Scientist: The starting design is a 94-residue minibinder against a PH domain-containing protein from Xanthobacter.

Target sequence: MASDAELSEWLSSMIKALGTAQAHTMVQHFILRDIVIQLAGQQERPEAFVASMFERVSMLVDQCELAGKPEIEAEMRWYSESFFTTAGKAVGQP

Starting binder: MSEAEALVKALIKGLKEAETDEEAVEVAEEFADKLKETAKNMSSREKLKFIAEILLHLLKNAPRQVIAMSDISPDTALRILEIIRDALQKVLNS

Computed backbone of the complex, before any changes:
């Protein structure tokens, strides 16, 4: 059985690992949002461009073999919708 | 709902509702303060379990946390992640 000291060291490592993963994810989110906004700004209809990107990503999710994995599918669709809603608001609010 | 789950959900709700970078930092600092207060009278073993539960809920809600931080600057977002990480480490080491 792991000692309290061993458990504490393991949890300290997990805190660091989670913090690193969160930092990576947050930076990737900002990079992707900035790219989408810049690309949309080059289009005649920026909000329509963002909506079309969301549709294409949704089609990729449709192509995934997600039978029997409803929680994974729900997370993929929720995050895609949330991300593109954020990007769509940014391009709609010059 | 556990105390750990409640604290994590309040953090994310507060981050989503924050209108400025400064407000978002205050939400993270409030989470840190509540974490310390909740753990104040816990034994060493209780603190280990509490931190493990907080980590579980942060992992479960990581995408929601990212979305909630979409409107703040990248520098402030990374500062918030550091505030959270440091608070967890301090409780673990207390």
């Amino acid at each position: 059985m792991a000692s309290d000291a061993e458990l504490s060291e393991w949890l300290s490592s997990m805190i660091k690992a989670l913090g690193t993963a969160q930092a990576h994810t947050m930076v990737q989110h900002f990079i992707l949002r900035d790219i989408v906004i810049q690309l949309a700004g080059q289009q005649e209809r920026p909000e329509a461009f963002v909506a079309s990107m969301f549709e294409r990503v949704s089609m990729l999710v449709d192509q995934c073999e997600l039978a029997g994995k409803p929680e994974i599918e729900a997370e993929m669709r929720w995050y895609s919708e949330s991300f593109f809603t954020t990007a769509g608001k940014a391009v709609g609010q010059p | 709902m556990s105390e750990a789950e409640a604290l994590v959900k309040a953090l994310i709700k507060g981050l989503k509702e924050a209108e400025t970078d400064e407000e978002a930092v205050e939400v993270a600092e409030e989470f840190a303060d509540k974490l310390k207060e909740t753990a104040k009278n816990m034994s060493s073993r209780e603190k280990l379990k509490f931190i493990a539960e907080i980590l579980l809920h942060l992992l479960k809600n990581a995408p929601r946390q990212v979305i909630a931080m979409s409107d703040i600057s990248p520098d402030t977002a990374l500062r918030i992640l550091e505030i959270i990480r440091d608070a967890l480490q301090k409780v673990l080491n207390s």

How does it sit?

Colleague: The structures and binding outcomes here are all computed predictions, with nothing measured. The binder lays helices 3 and 4 across a helical surface. Its leucines and isoleucines cover target Leu11, Ile15 and Leu18, and the region around its connecting loop meets target Met26, His29 and Phe30. Binder Ile67 rests against target Trp78 and Tyr79, while salt bridges reach target Asp4, Arg33 and Glu75.

Scientist: With that as the baseline, take a candidate changing binder Asp71 to Trp and Leu92 to Asn. Asp71, in the loop, pairs with target Arg33; Leu92, on helix 4, touches target Ser8, Leu11 and Ser12.

Colleague: Predicted affinity is lower. Trp71 only grazes Arg33, and Asn92 hydrogen-bonds to Ser8 but leaves Leu11 and Ser12. The new bonds probably cannot repay the lost salt bridge and nonpolar packing.

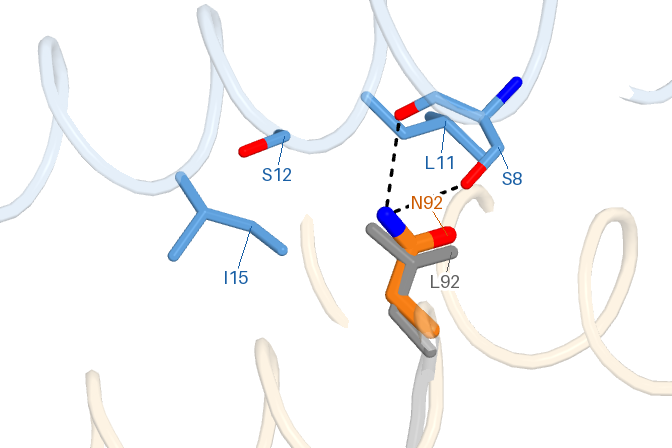
Leu92 to Asn near target Ser8, Leu11 and Ser12, with the old side chain gray, the new orange and target residues blue. Each close-up shows one of several predicted models, with close polar atoms joined by dashes; the discussion ignores those that don't recur across predictions.

Scientist: What about Leu92 to Tyr with Leu81 to Ile? Leu81, also on helix 4, lies against target Gln22 and Ala23.

Colleague: Computed binding goes down sharply. The binder has no reliable placement, so contacts cannot explain it. Tyrosine may be too bulky there, but neither change is isolated.

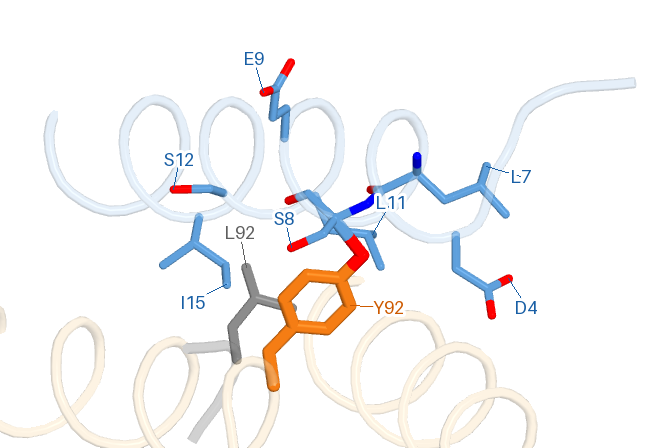
Leu92 to Tyr near target Ser8, Leu11 and Ser12.

Scientist: And Ile67 to Phe with Glu82 to Gln? Ile67, on helix 3, touches target Trp78, Tyr79 and Ser82; binder Glu82 has no lasting target contact.

Colleague: That is a poorer predicted binder. Phe67 adds target His29 and Phe83, but binder Asp71 loses its salt bridge, and binder Ala77 and Leu81 lose some packing. The larger ring may shift how the binder sits.

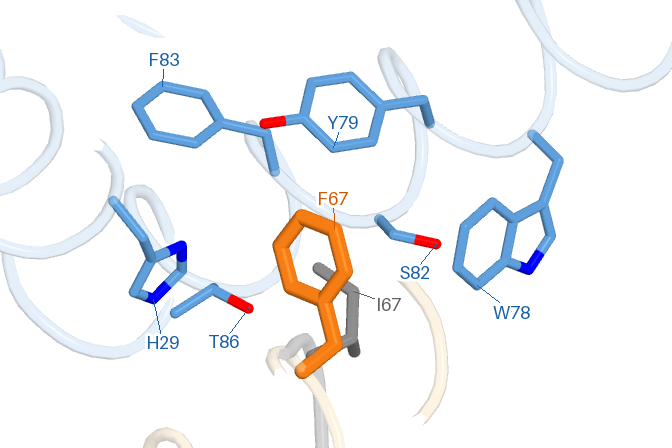
Ile67 to Phe among target His29, Trp78, Tyr79 and Phe83.

Scientist: In the binder's loop, Ser70 hydrogen-bonds to target His29 and touches target Thr86. What does Ser70 to Glu do?

Colleague: It is expected to reduce affinity. Glutamate keeps those partners and adds hydrogen bonds and a salt bridge to target Arg33, while binder Leu78 loses target Ala23. The contacts don't readily explain the decline; stripping water from the new charge may be costly.

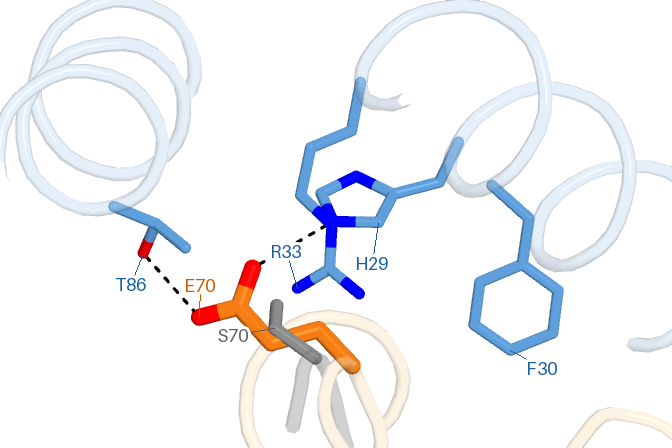
Ser70 to Glu beside target His29, Arg33 and Thr86.

Scientist: Binder Pro74, early in helix 4, rests on target Phe30. How about Pro74 to Leu?

Colleague: Predicted affinity is higher, and this becomes the baseline. Leucine spans target Met26, Val27 and Phe30. Fuller coverage of that hydrophobic patch apparently outweighs losing the binder's Asp71 salt bridge and Ala77 contact with Phe30.

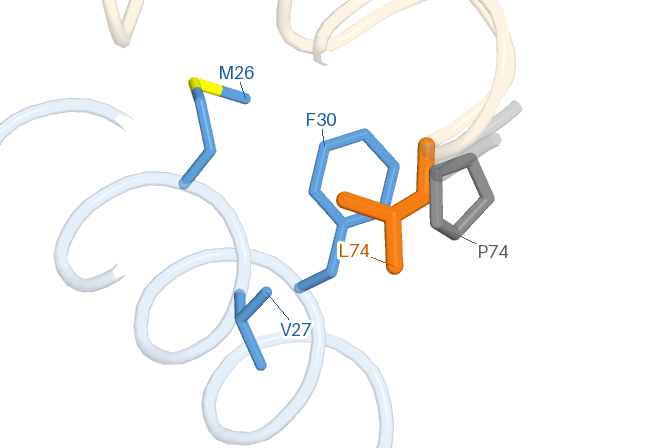
Pro74 to Leu at target Met26, Val27 and Phe30.

Scientist: Consider Leu48 to Val and Arg64 to Glu, both on helix 3. Leu48 touches target Asp4, Leu7, Ser8 and Leu11; Arg64 pairs with target Glu75 and leans on target Trp78.

Colleague: Computed binding goes down. Valine keeps only Leu7 and Leu11, though binder Ala52 now meets Leu11 too. Glu64 retains Trp78 but loses the salt bridge. Thinner packing, repulsion from Glu75 or both could be responsible.

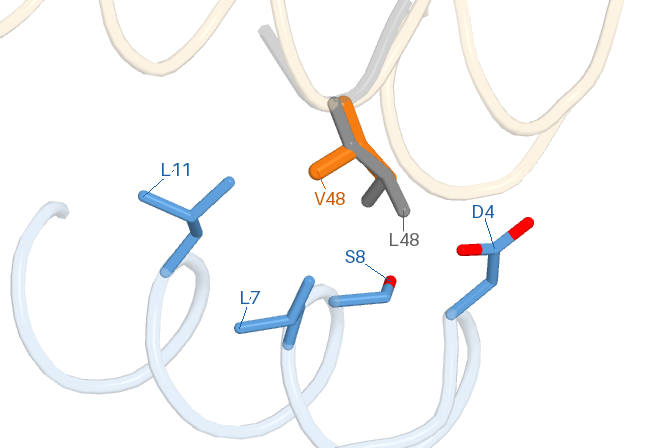
Leu48 to Val near target Asp4, Leu7, Ser8 and Leu11.

Scientist: What happens with Leu74 to Ala, where the leucine covers target Met26, Val27 and Phe30?

Colleague: The candidate is a poorer predicted binder. Alanine reaches only Phe30. Binder Ala77 regains that ring, but binder Ser70 loses a backbone hydrogen bond to target Arg33. This supports the idea that leucine's reach matters.

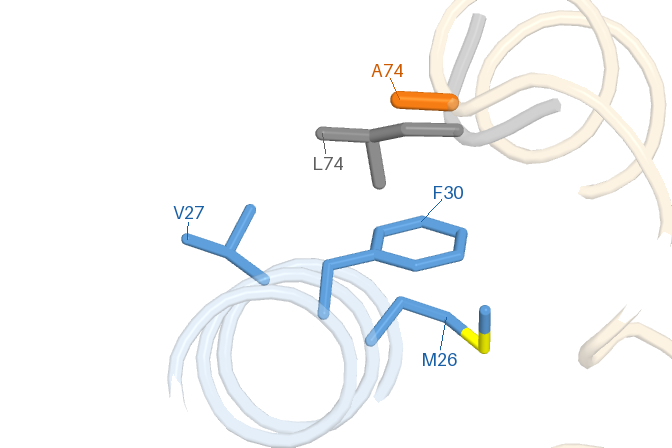
Leu74 to Ala at target Met26, Val27 and Phe30.

Scientist: Then take Leu74 to Arg at that same patch, with Arg45 to Gln. On helix 3, Arg45 forms a salt bridge with target Asp4.

Colleague: Predicted affinity is much lower. Arg74 keeps Phe30 and pairs with target Asp34, but abandons Met26 and Val27, while Gln45 hardly reaches Asp4. The new salt bridge seems a poor exchange for the old one plus hydrophobic coverage.

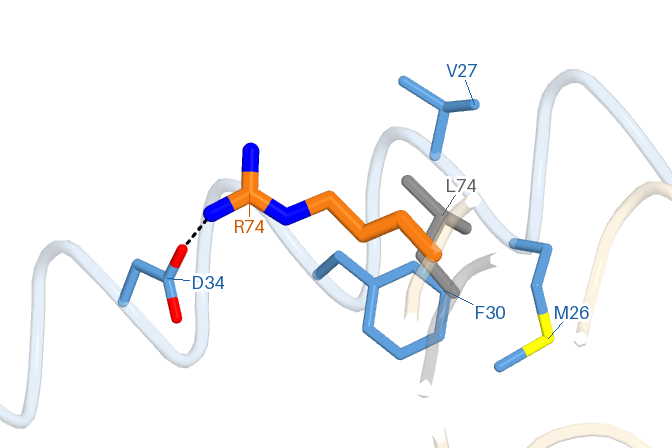
Leu74 to Arg near target Met26, Val27, Phe30 and Asp34.

Scientist: How about Arg45 to Val with Arg64 to Glu? Those arginines pair with target Asp4 and Glu75.

Colleague: Together they are expected to reduce affinity. Val45 scarcely meets Asp4, and Glu64 holds only target Trp78. Both salt bridges vanish, suggesting these acids prefer positive partners, though their separate worth is unknown.

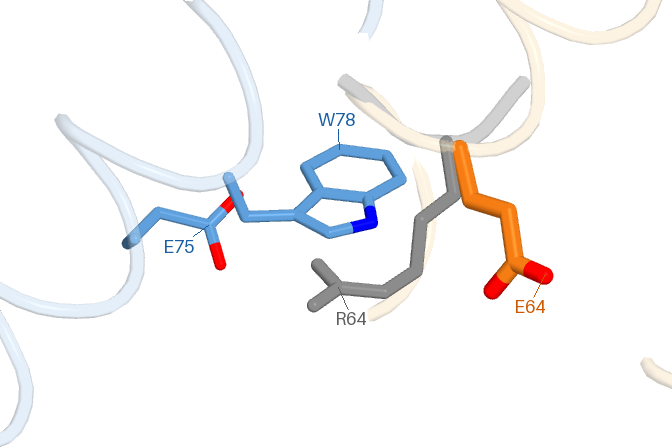
Arg64 to Glu beside target Glu75 and Trp78.

Scientist: Suppose we combine Ala52 to Leu with Leu81 to Phe. In the baseline, Ala52 on helix 3 just brushes target Leu11, and Leu81 touches target Gln22.

Colleague: Computed binding falls. Leu52 settles against Leu11, and Phe81 covers target Gln22, Ala23 and Met26. Added contacts don't account for a decline, though crowding is possible.

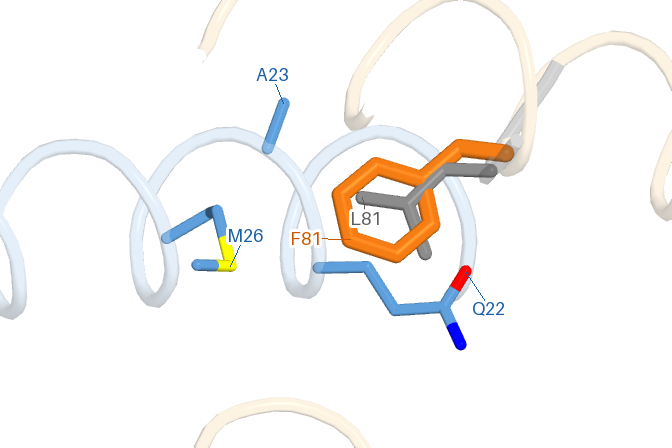
Leu81 to Phe near target Gln22, Ala23 and Met26.

Scientist: And Pro63 to Val with Ala77 to Arg? Pro63 on helix 3 meets target Tyr79; Ala77 on helix 4 meets target Met26.

Colleague: This is a far poorer predicted binder, with no dependable bound arrangement. A long, charged arginine might fit badly against the hydrophobic patch, but replacing proline could matter too.

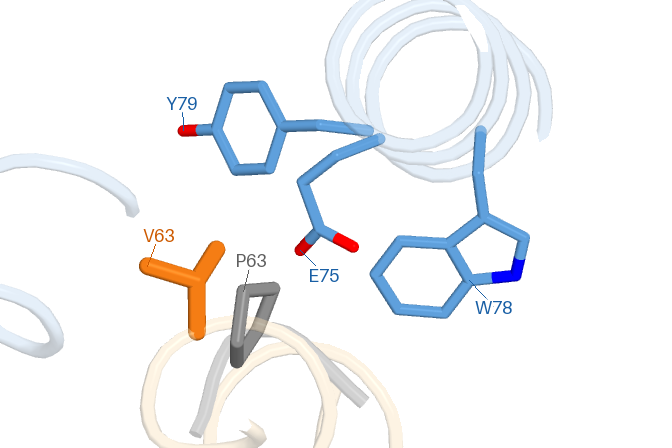
Pro63 to Val near target Glu75, Trp78 and Tyr79.

Scientist: What of Val66 to Thr with Leu81 to Ile? Val66, on helix 3, sits against target Thr25, Met26 and His29, and Leu81 against target Gln22.

Colleague: Computed binding goes up, and both changes join the baseline. Threonine keeps valine's partners, with a hydroxyl that may suit this partly polar spot. Ile81 touches target Gly19 as well as Gln22. Neither earns sole credit, but the result casts suspicion on Tyr92 in the earlier pairing with Ile81.

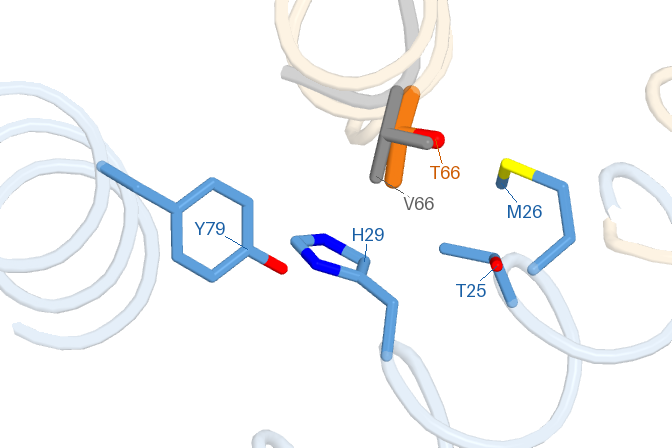
Val66 to Thr beside target Thr25, Met26 and His29.

Scientist: Take Ala6 to Arg on helix 1 and Ala62 to Lys on helix 3. Neither alanine consistently touches the target.

Colleague: The pair is expected to enhance affinity, and both are carried forward. Lys62 lies along target Ala21 and Gln22 and hydrogen-bonds to target Thr25. Binder Thr66 gains a hydrogen bond to Gln22, binder Gln65 trades its own for packing, and binder Ile81 adds target Ala23. Arg6 finds no steady partner, so lysine is the likelier contributor, although it isn't tested alone.

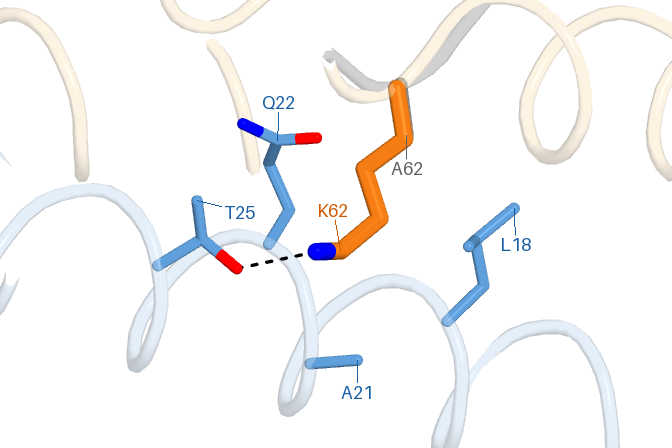
Ala62 to Lys near target Ala21, Gln22 and Thr25.

Scientist: How do Leu48 to Arg and Ser70 to Tyr fare? Leu48 covers target Asp4, Leu7, Ser8 and Leu11; Ser70 hydrogen-bonds to target His29 and, through its backbone, target Arg33.

Colleague: Predicted affinity drops. Arg48 takes over the Asp4 salt bridge from binder Arg45 and loses Ser8. Tyr70 lies against target His29, Arg33 and Thr86 but lacks the His29 hydrogen bond, and binder Gln65 leaves target Gln22. Merely swapping salt bridges probably offers little to offset those losses.

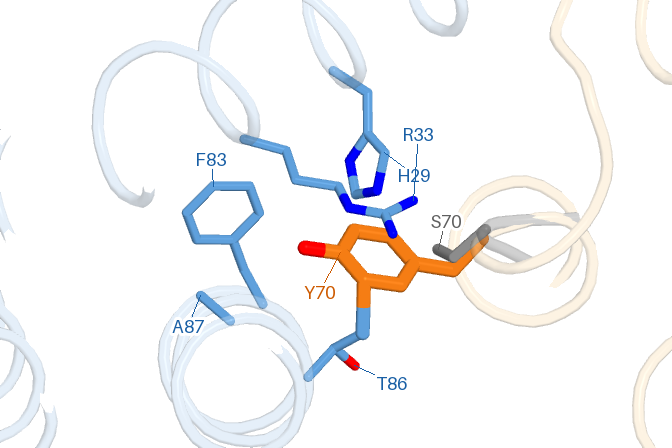
Ser70 to Tyr among target His29, Arg33 and Thr86.

Scientist: What about Thr66 to Trp with Ser70 to Gln? Thr66 hydrogen-bonds to target Gln22 and touches target Thr25, Met26 and His29; Ser70 has those same bonds to His29 and Arg33.

Colleague: Computed binding goes down steeply. Trp66 keeps the packing partners but loses the Gln22 bond, and binder Gln65 also loses Gln22. Gln70 keeps the backbone bond and exchanges His29 for target Thr86. Larger side chains seem to disrupt this polar network.

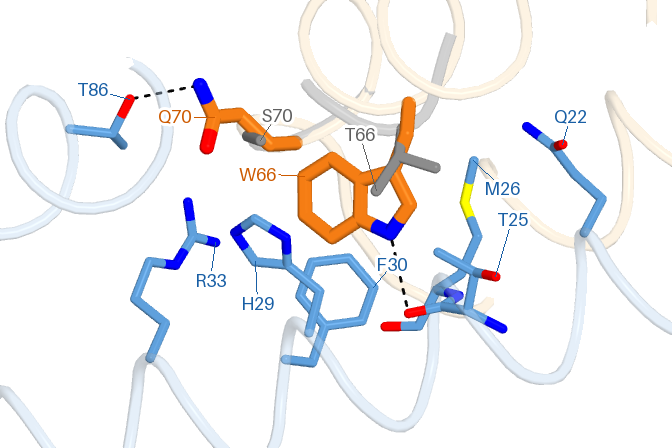
Thr66 to Trp and Ser70 to Gln around target Gln22, His29, Arg33 and Thr86.

Scientist: Binder Arg85, on helix 4, leans on target Ile15. Does Arg85 to Met alter anything?

Colleague: Predicted affinity is essentially unchanged, so the baseline keeps arginine. Methionine touches target Ile15, Leu18 and Gly19. Either side chain can offer Ile15 a nonpolar stretch, which may be enough.

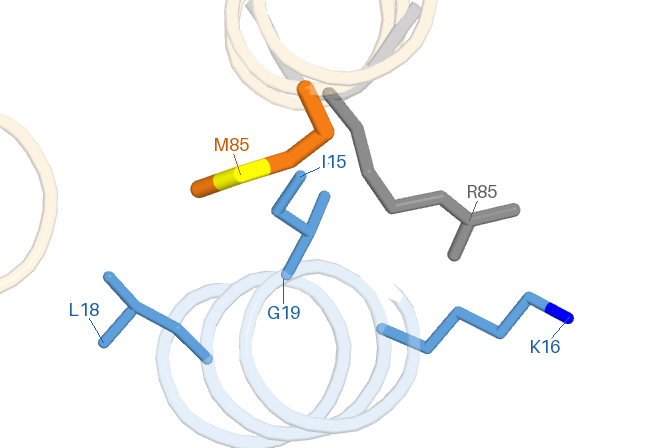
Arg85 to Met near target Ile15, Leu18 and Gly19.

Scientist: And Leu74 to Tyr, where leucine lies across target Met26, Val27 and Phe30?

Colleague: That is expected to reduce affinity greatly, and the binder's placement becomes uncertain. There are no trustworthy contacts to read, but a bulky ring with a polar tip may not fit where leucine does.

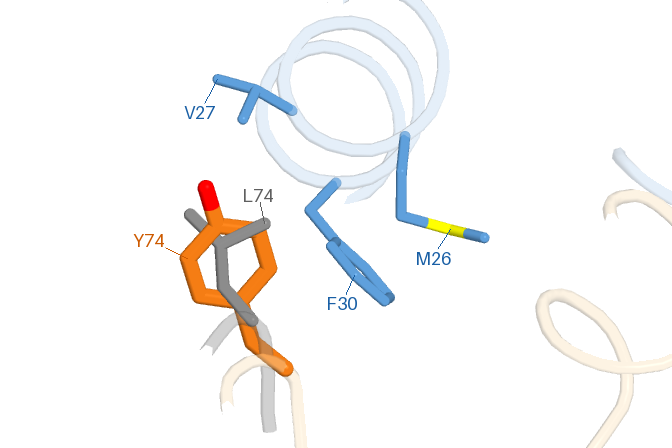
Leu74 to Tyr at target Met26, Val27 and Phe30.

Scientist: Which design comes out best overall?

Colleague: The one carrying Ala6 to Arg, Ala62 to Lys, Val66 to Thr, Pro74 to Leu and Leu81 to Ile. It is a far better predicted binder than the start, with a confidently modelled interface.

Its sequence: MSEAERLVKALIKGLKEAETDEEAVEVAEEFADKLKETAKNMSSREKLKFIAEILLHLLKNKPRQTIAMSDISLDTALRIIEIIRDALQKVLNS

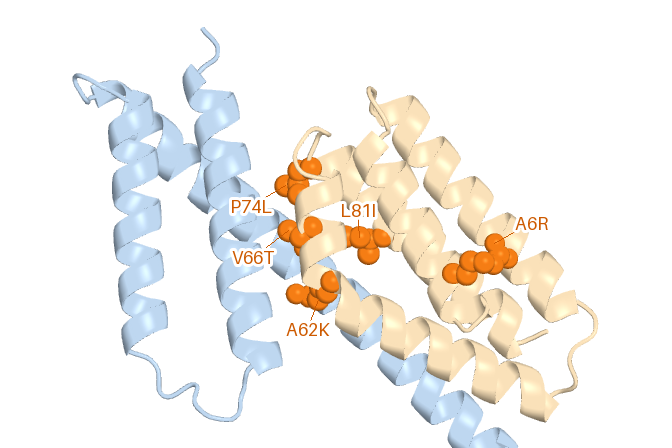
The final complex, with the target pale blue, the binder pale orange and side chains that differ from the start as orange spheres.

Scientist: So what does this target want from a binder?

Colleague: The predictions most clearly favor a medium-sized aliphatic side chain at binder position 74, covering target Met26, Val27 and Phe30. Leucine outdoes proline, alanine and tyrosine in direct comparisons.

Paired changes give less certain guidance. They favor keeping binder Leu48 and Leu92 against target Leu11, binder Ile67 against target Trp78 and Tyr79, and binder Arg45 and Arg64 opposite target Asp4 and Glu75. Around target Gln22 and Thr25, they favor binder Lys62 and Thr66, which both pack and hydrogen-bond, with Ile81 alongside. At binder position 70, a small serine bonded to target His29 fares better than any candidate replacing it.

The predictions discourage trading hydrophobic coverage for polar contacts, and adding bulk indiscriminately: every candidate introducing an aromatic ring has lower computed binding, even when it touches more of the target.